# Side-chain variation in an antibody Fv modelled against a HEPN domain protein

A loop leucine, next to a proline and within reach of both antibody chains, marks this site on a HEPN domain-containing protein from Flavobacteriales. Beside it runs a helix that mixes hydrophobic and charged side chains. All structures and outcomes here are computed rather than measured, each effect resting on how a structure prediction rates the interface.

Target sequence: MRTVAHVPHPLMRITINHWNDKYQLRYELDRYEQTYKFDADVVSLEDVKSSAERMADDVLKCFVSMRSLLLQDTP

Starting Fv: VH: QVQLVQSGAEVKKPGASVKVSCKAFGYNSAKYTIHWVRQAPGQGLEWVGWIGPDPRLKNYAQKFQGRVTMTRDTSISTAYMELSRLRSDDTAVYYCARISLPVTALDIWGQGTMVTVSS VL: DIQMTQSPSSVSASVGDRVTIACRASESIGLILNWYQQRPGKAPQLLIYAASNLHSGVPSRFSGSGSGTDFTLTINSLQPEDFATYYCQQIDIKGLTFGGGTKLEIK

Computed backbone of the complex, before any changes:
Amino acid sequence: MRTVAHVPHPLMRITINHWNDKYQLRYELDRYEQTYKFDADVVSLEDVKSSAERMADDVLKCFVSMRSLLLQDTP
Amino acid sequence: QVQLVQSGAEVKKPGASVKVSCKAFGYNSAKYTIHWVRQAPGQGLEWVGWIGPDPRLKNYAQKFQGRVTMTRDTSISTAYMELSRLRSDDTAVYYCARISLPVTALDIWGQGTMVTVSS
Amino acid sequence: DIQMTQSPSSVSASVGDRVTIACRASESIGLILNWYQQRPGKAPQLLIYAASNLHSGVPSRFSGSGSGTDFTLTINSLQPEDFATYYCQQIDIKGLTFGGGTKLEIK
């Protein structure tokens, strides 16, 4: 697995990896992560970068929900 | 004690440059993004930009593109903001602040550095 | 670019009063909204993160609410140390945007 791009974000670490004919778009925030896989035969790296930017604000909203869920479950 | 300590006040003439330092104490600063925020006298807060744990990852507010440079030296736990081609409306207090990933907010602020630009 | 509008720009109140400060985003920001308190001559300090979560050490008389575009900060039973300026702030891929501030003054 090789990191082929970073997308700057003030909160999240956003990386695009390449492995087994897939691009892996990974978002990390604190102890949480989300990963989206794309077939490299169907989309370009630039397509994935564009998607990463467009998705970022909604991905961050999902992280807030994930944190709330974990906090509610903690004893 | 976790804190950010900034360099002292600066007085500059129009056209000059200023470089403000921000030194971290009491935590592993190499893991945190630093934001710079300024405040003109009697005015609100204005975001200038950020520099990440990887100093190649940075972003500046559009207003400052071409005039601001953010750097860091992790060996001395220090971040820097340099603003060039100063003009009178750059007179402000400049703050550095750490972004905390658990709280997703600026949880530690420096004391501020007054930069006065006068002819 | 997202614009953050605070209202009112200033408010006069007495110790013991309840005060509500509004912040509106020009487009939906979900829950990605923080509140800061700035006392005269001091750096800002974090009060509330992610719309409603109190930062460590912040008194329970402070509360935040809202989602999407409309957010409020409420201070119940004002204390002398609460007279300060309050800023909302959002963060997105383009960076940080602060509201214009609300100055809370003693009546």

Binder residues are labelled HC (heavy chain) or LC (light chain), and numbering is sequential along each chain. At the start, CDR-H3 and CDR-L3 meet over that leucine, target Leu11, while CDR-H2 covers the residues before it and the light chain faces the helix. Each mutant is compared with the parent, meaning the best design so far.

## 1. LC D92S

With LC D92S, in CDR-L3, the modelled interface improves. The aspartate sits close to target Asp57, whereas serine only grazes that residue, His9 and Pro10. Relief of repulsion between negative charges is the likely reason, although HC Thr104 also gains a hydrogen bond to target Arg67. This mutant becomes the parent.

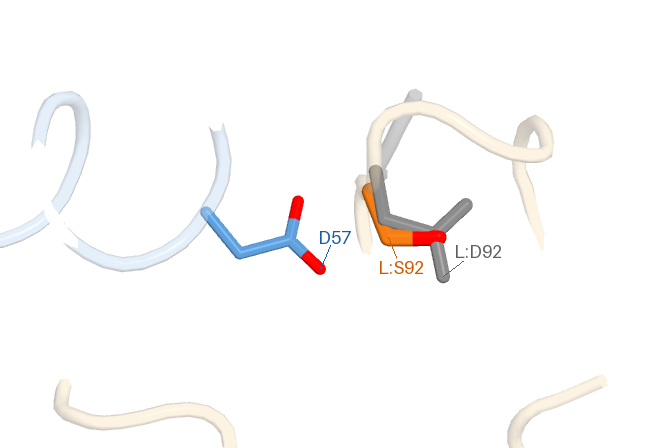
LC D92S beside target Asp57, with the old side chain gray, the new one orange and the target blue. Here and below, any dashes link polar atoms that lie close in one sampled model; a bond that most other predictions lack is treated as absent in the text.

## 2. LC I32R

The CDR-L1 edit LC I32R makes the modelled interface deteriorate sharply. Isoleucine rests against Leu60 and Val64 on the target helix, and the mutant cannot be placed reliably. A long, charged side chain probably suits this hydrophobic patch poorly.

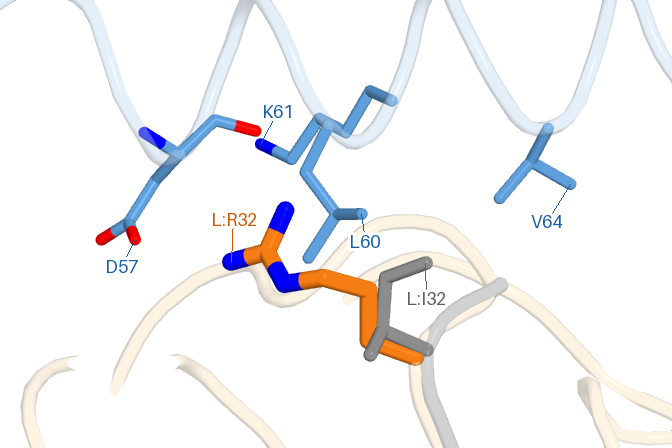
LC I32R overlaid on the parent's pose, with target Asp57, Leu60, Lys61 and Val64.

## 3. LC I32L

Under LC I32L, the modelled interface deteriorates greatly. No dependable pose replaces the parent's packing against target Leu60 and Val64. Leucine matches isoleucine in size and hydrophobic character, which suggests that the position of the branch matters.

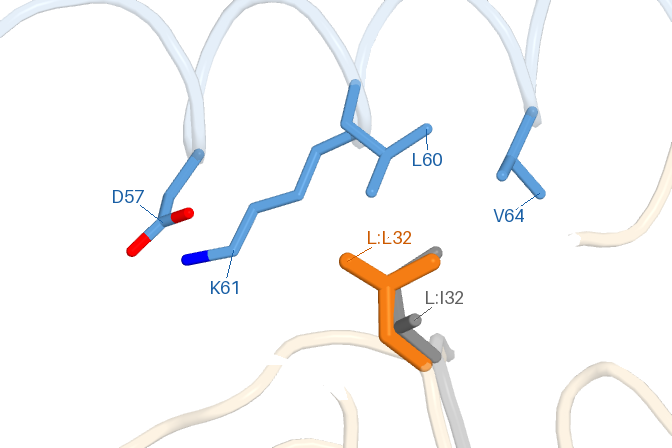
LC I32L superimposed on the parent's pose, near target Asp57, Leu60, Lys61 and Val64.

## 4. HC S100D

HC S100D, in CDR-H3, leaves the modelled interface essentially unchanged. Neither serine nor aspartate keeps a consistent contact with the target, which may be why the added charge is tolerated. The parent retains serine.

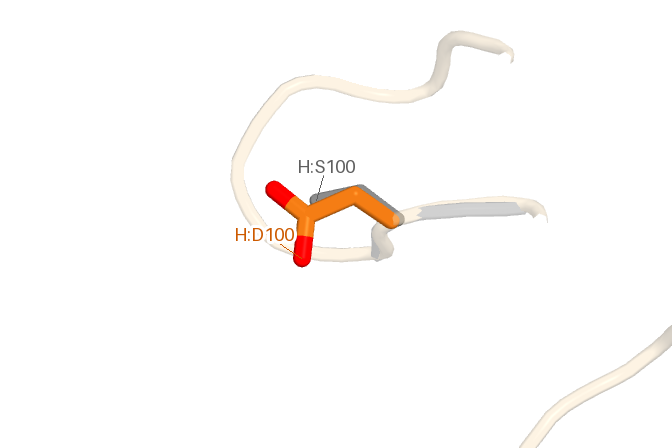
HC S100D, with no target residue near enough to draw.

## 5. LC I32Y

LC I32Y brings a large deterioration in the modelled interface. Where isoleucine fits against target Leu60 and Val64, tyrosine leaves the pose uncertain. Its ring may be too bulky, but taken with arginine and leucine, the result points to a specific need for isoleucine's shape.

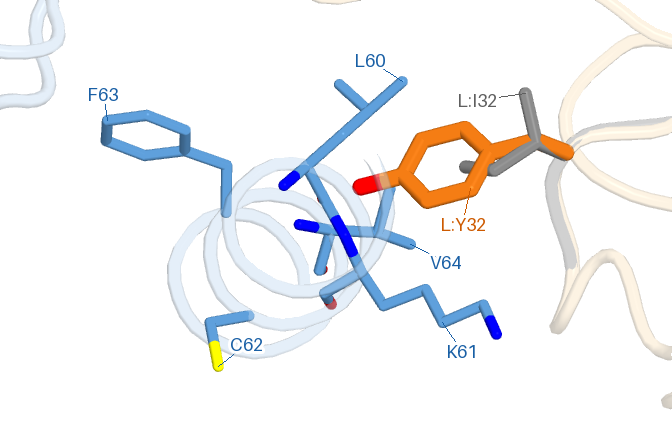
LC I32Y laid onto the parent's pose, with target Leu60 through Val64.

## 6. LC S28R

The modelled interface deteriorates with LC S28R, in CDR-L1. Serine lightly brushes target Lys61, while arginine finds no lasting partner. A positive charge near that lysine may be unfavorable, though so faint a contact explains little.

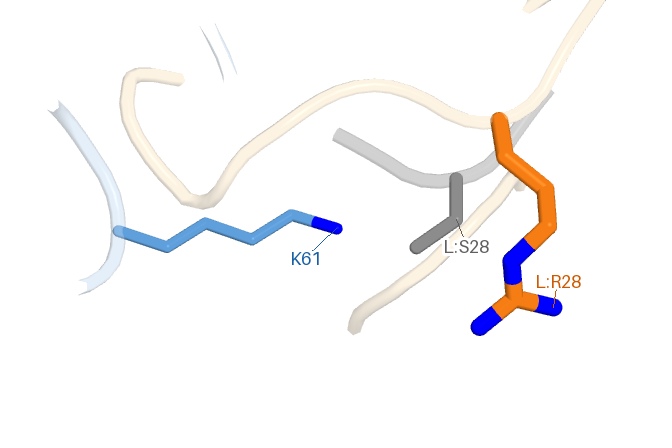
LC S28R and target Lys61.

## 7. LC S92K

When LC S92K is introduced, the modelled interface deteriorates severely. Serine's light contact with target His9, Pro10 and Asp57 gives way to an unreliable pose. Although lysine could in principle pair with Asp57, serine outperforms both charged residues tried here, so a small, neutral side chain seems to fit best.

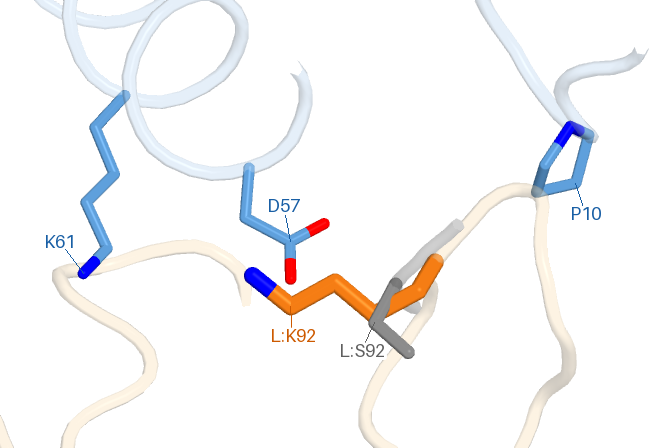
LC S92K overlaid on the parent's pose, with target Pro10, Asp57 and Lys61.

## 8. HC I99L

HC I99L, in CDR-H3, causes the modelled interface to deteriorate. Both isomers lie against target Leu11, so the contacts do not explain the difference. Isoleucine stays.

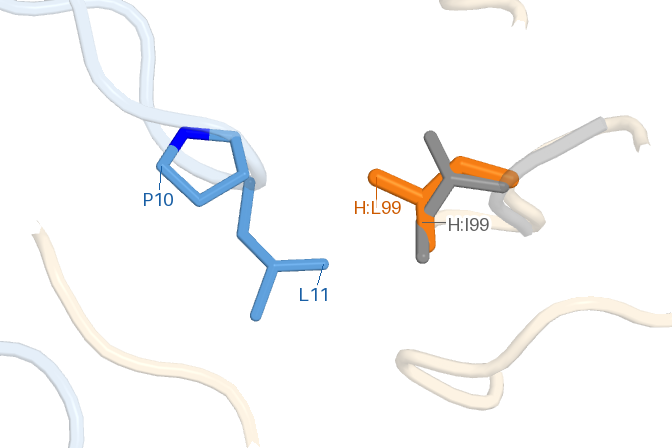
HC I99L beside target Pro10 and Leu11.

## 9. HC L101Q

With the CDR-H3 edit HC L101Q, the modelled interface improves greatly. Leucine simply packs against target Leu11 and Asp30. Glutamine preserves that packing, extends it to target Leu29 and forms hydrogen bonds to the backbone of Leu11 and Asp30. Elsewhere, LC Ile91 gains contact with target Leu60.

An amide can both donate and accept hydrogen bonds, so glutamine probably satisfies backbone groups that leucine can only cover. The edit joins LC D92S in the parent.

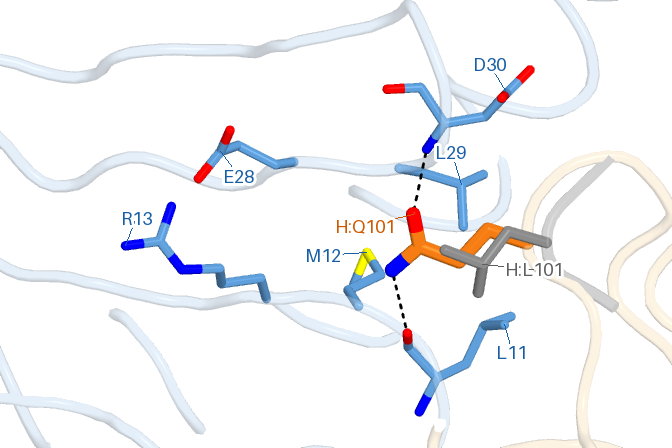
HC L101Q among target Leu11, Met12, Arg13, Glu28, Leu29 and Asp30.

## 10. LC I93K

A steep deterioration of the modelled interface follows LC I93K, in CDR-L3. Isoleucine nestles against target His9, Glu53 and Ala56, with a backbone hydrogen bond to Asp57, whereas the mutant has no trustworthy placement. Despite the nearby acids, this position appears to call for nonpolar packing.

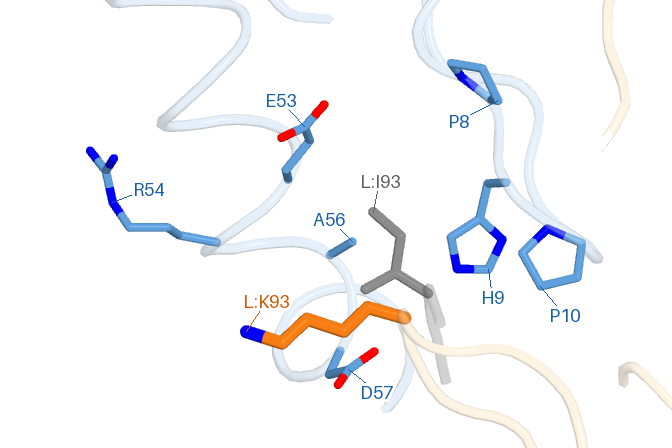
LC I93K laid onto the parent's pose, with target residues including His9, Glu53, Ala56 and Asp57.

## 11. HC P102K

HC P102K, in CDR-H3, improves the modelled interface. Proline's packing against target Asp30 disappears, and the backbone hydrogen bond to target Arg67 persists. No new contact accounts for the gain, but removing the proline ring may let the loop settle more comfortably. The edit is carried forward with the earlier two.

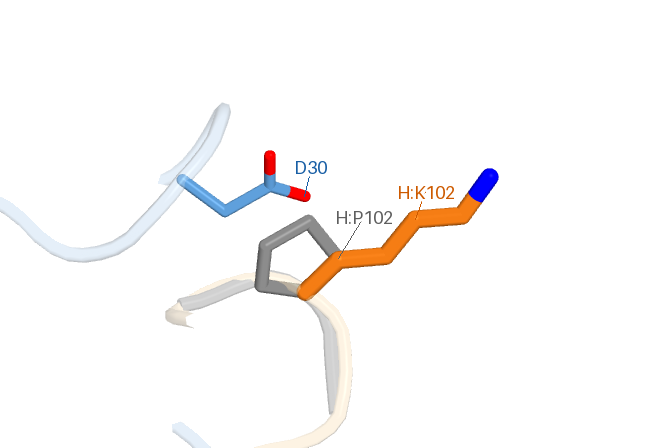
HC P102K near target Asp30.

## 12. LC Y49L

After the framework edit LC Y49L, the modelled interface holds steady. Tyrosine leans on target Arg67, which leucine scarcely reaches, so that packing seems to contribute little. The parent keeps tyrosine.

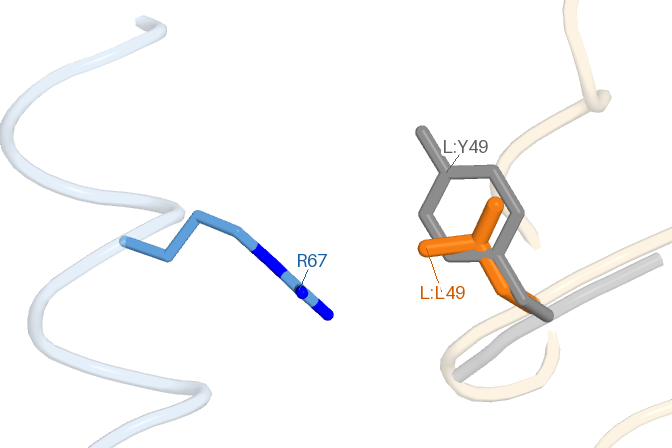
LC Y49L beside target Arg67.

## 13. LC I29W

With LC I29W, in CDR-L1, the modelled interface deteriorates. A marginal contact with target Lys61 is exchanged for equally marginal ones with Asp57 and Asp58. Nearby, LC Ser28 loses the backbone hydrogen bond it makes to target Lys61 in the parent, LC Ile32 stops packing against that lysine, and LC Leu31 loses its packing on target Val64. The large indole plausibly shifts the whole loop.

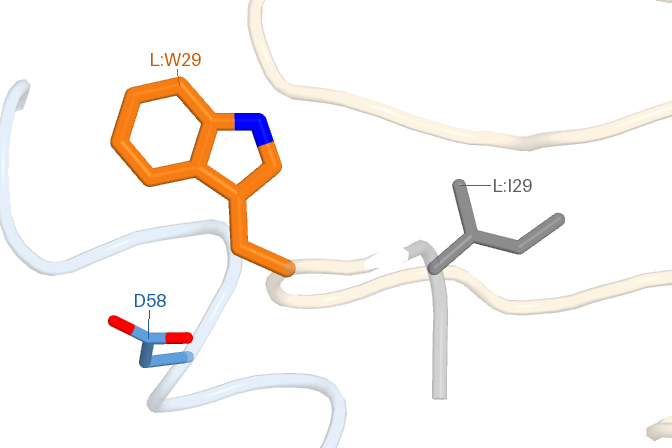
LC I29W near target Asp58, with the parent laid onto the mutant's pose.

## 14. LC L31W

The modelled interface deteriorates under LC L31W, also in CDR-L1. Leucine sits against target Val64, but tryptophan only skims it. The backbone hydrogen bond between LC Ser28 and target Lys61 is lost, as is the packing of LC Ile91 on target Leu60. Extra bulk seems to unsettle the light chain's fit along the helix.

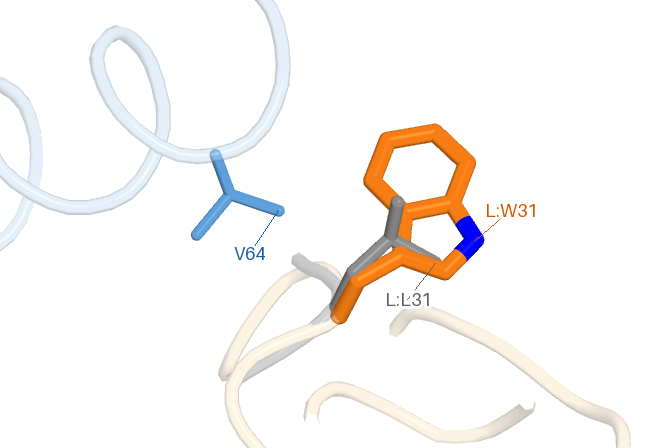
LC L31W and target Val64.

## 15. LC I93M

LC I93M makes no appreciable difference to the modelled interface. Methionine reproduces the packing against target His9, Glu53 and Ala56 and keeps the backbone hydrogen bond to Asp57. Since it is unbranched like lysine, charge is the likelier cause of lysine's poor result. Isoleucine is retained.

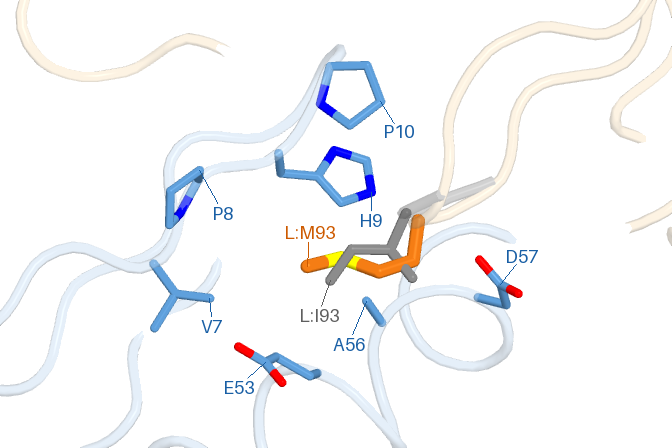
LC I93M with target Val7 through Pro10, Glu53, Ala56 and Asp57.

## 16. HC K102E

With the charge reversal HC K102E, the modelled interface stays about level. Both residues make the backbone hydrogen bond to target Arg67. This argues against attraction to target Asp30 as the source of lysine's advantage, and fits a benefit from losing proline. Lysine remains in the parent.

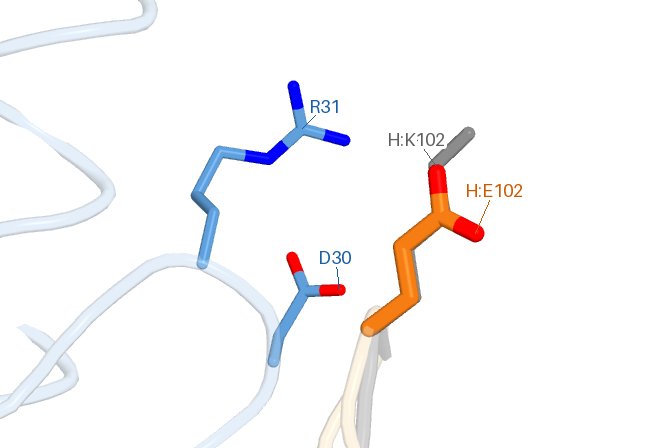
HC K102E near target Asp30 and Arg31.

## 17. LC I93L

LC I93L leaves the modelled interface much as it is, and the parent stands. Leucine maintains the contacts with target His9, Glu53 and Ala56, along with the backbone hydrogen bond to Asp57. The same exchange is costly at LC 32 and HC 99, so how conservative an edit proves depends on its surroundings.

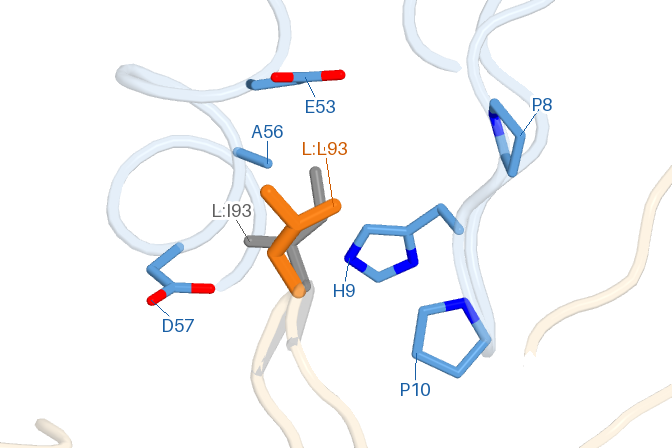
LC I93L with target Pro8 through Pro10, Glu53, Ala56 and Asp57.

## The resulting design and the target's preferences

The best design overall combines LC D92S, HC L101Q and HC P102K. Its interface is predicted with confidence and ranks far above that of the start.

Final Fv: VH: QVQLVQSGAEVKKPGASVKVSCKAFGYNSAKYTIHWVRQAPGQGLEWVGWIGPDPRLKNYAQKFQGRVTMTRDTSISTAYMELSRLRSDDTAVYYCARISQKVTALDIWGQGTMVTVSS VL: DIQMTQSPSSVSASVGDRVTIACRASESIGLILNWYQQRPGKAPQLLIYAASNLHSGVPSRFSGSGSGTDFTLTINSLQPEDFATYYCQQISIKGLTFGGGTKLEIK

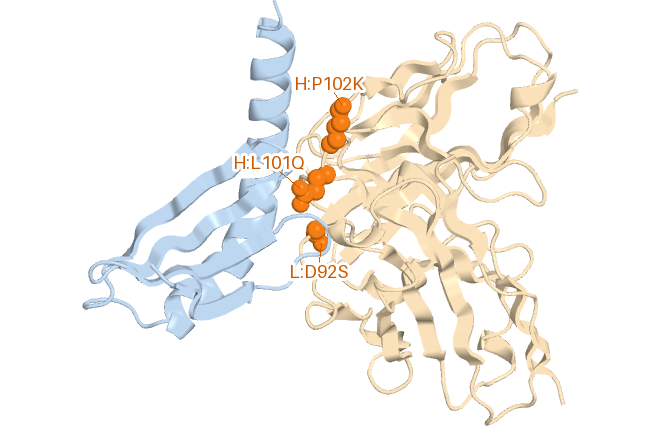
The whole final complex, with the target pale blue, the binder pale orange and side chains that differ from the start as orange spheres.

Around target Leu11, the predictions favor isoleucine at HC 99 and glutamine at HC 101, which combines packing with hydrogen bonds to the target backbone. HC His35, Trp50, Leu57 and Thr104, with LC Ile91 and Leu96, complete the contacts along target His6 to Leu11, although no edit tests them. HC 102 makes a backbone hydrogen bond to target Arg67, and here lysine is preferred to proline, with glutamate serving about as well.

Along the target helix, the predictions favor closely fitted aliphatic side chains: isoleucine at LC 32 against Leu60 and Val64, leucine at LC 31, and isoleucine, leucine or methionine at LC 93. Beside target Asp57, LC 92 does best with a small, neutral serine. The models count against aspartate or lysine at LC 92, lysine at LC 93, arginine at LC 28, tryptophan at LC 29 or LC 31, and even a change to leucine at LC 32 or HC 99.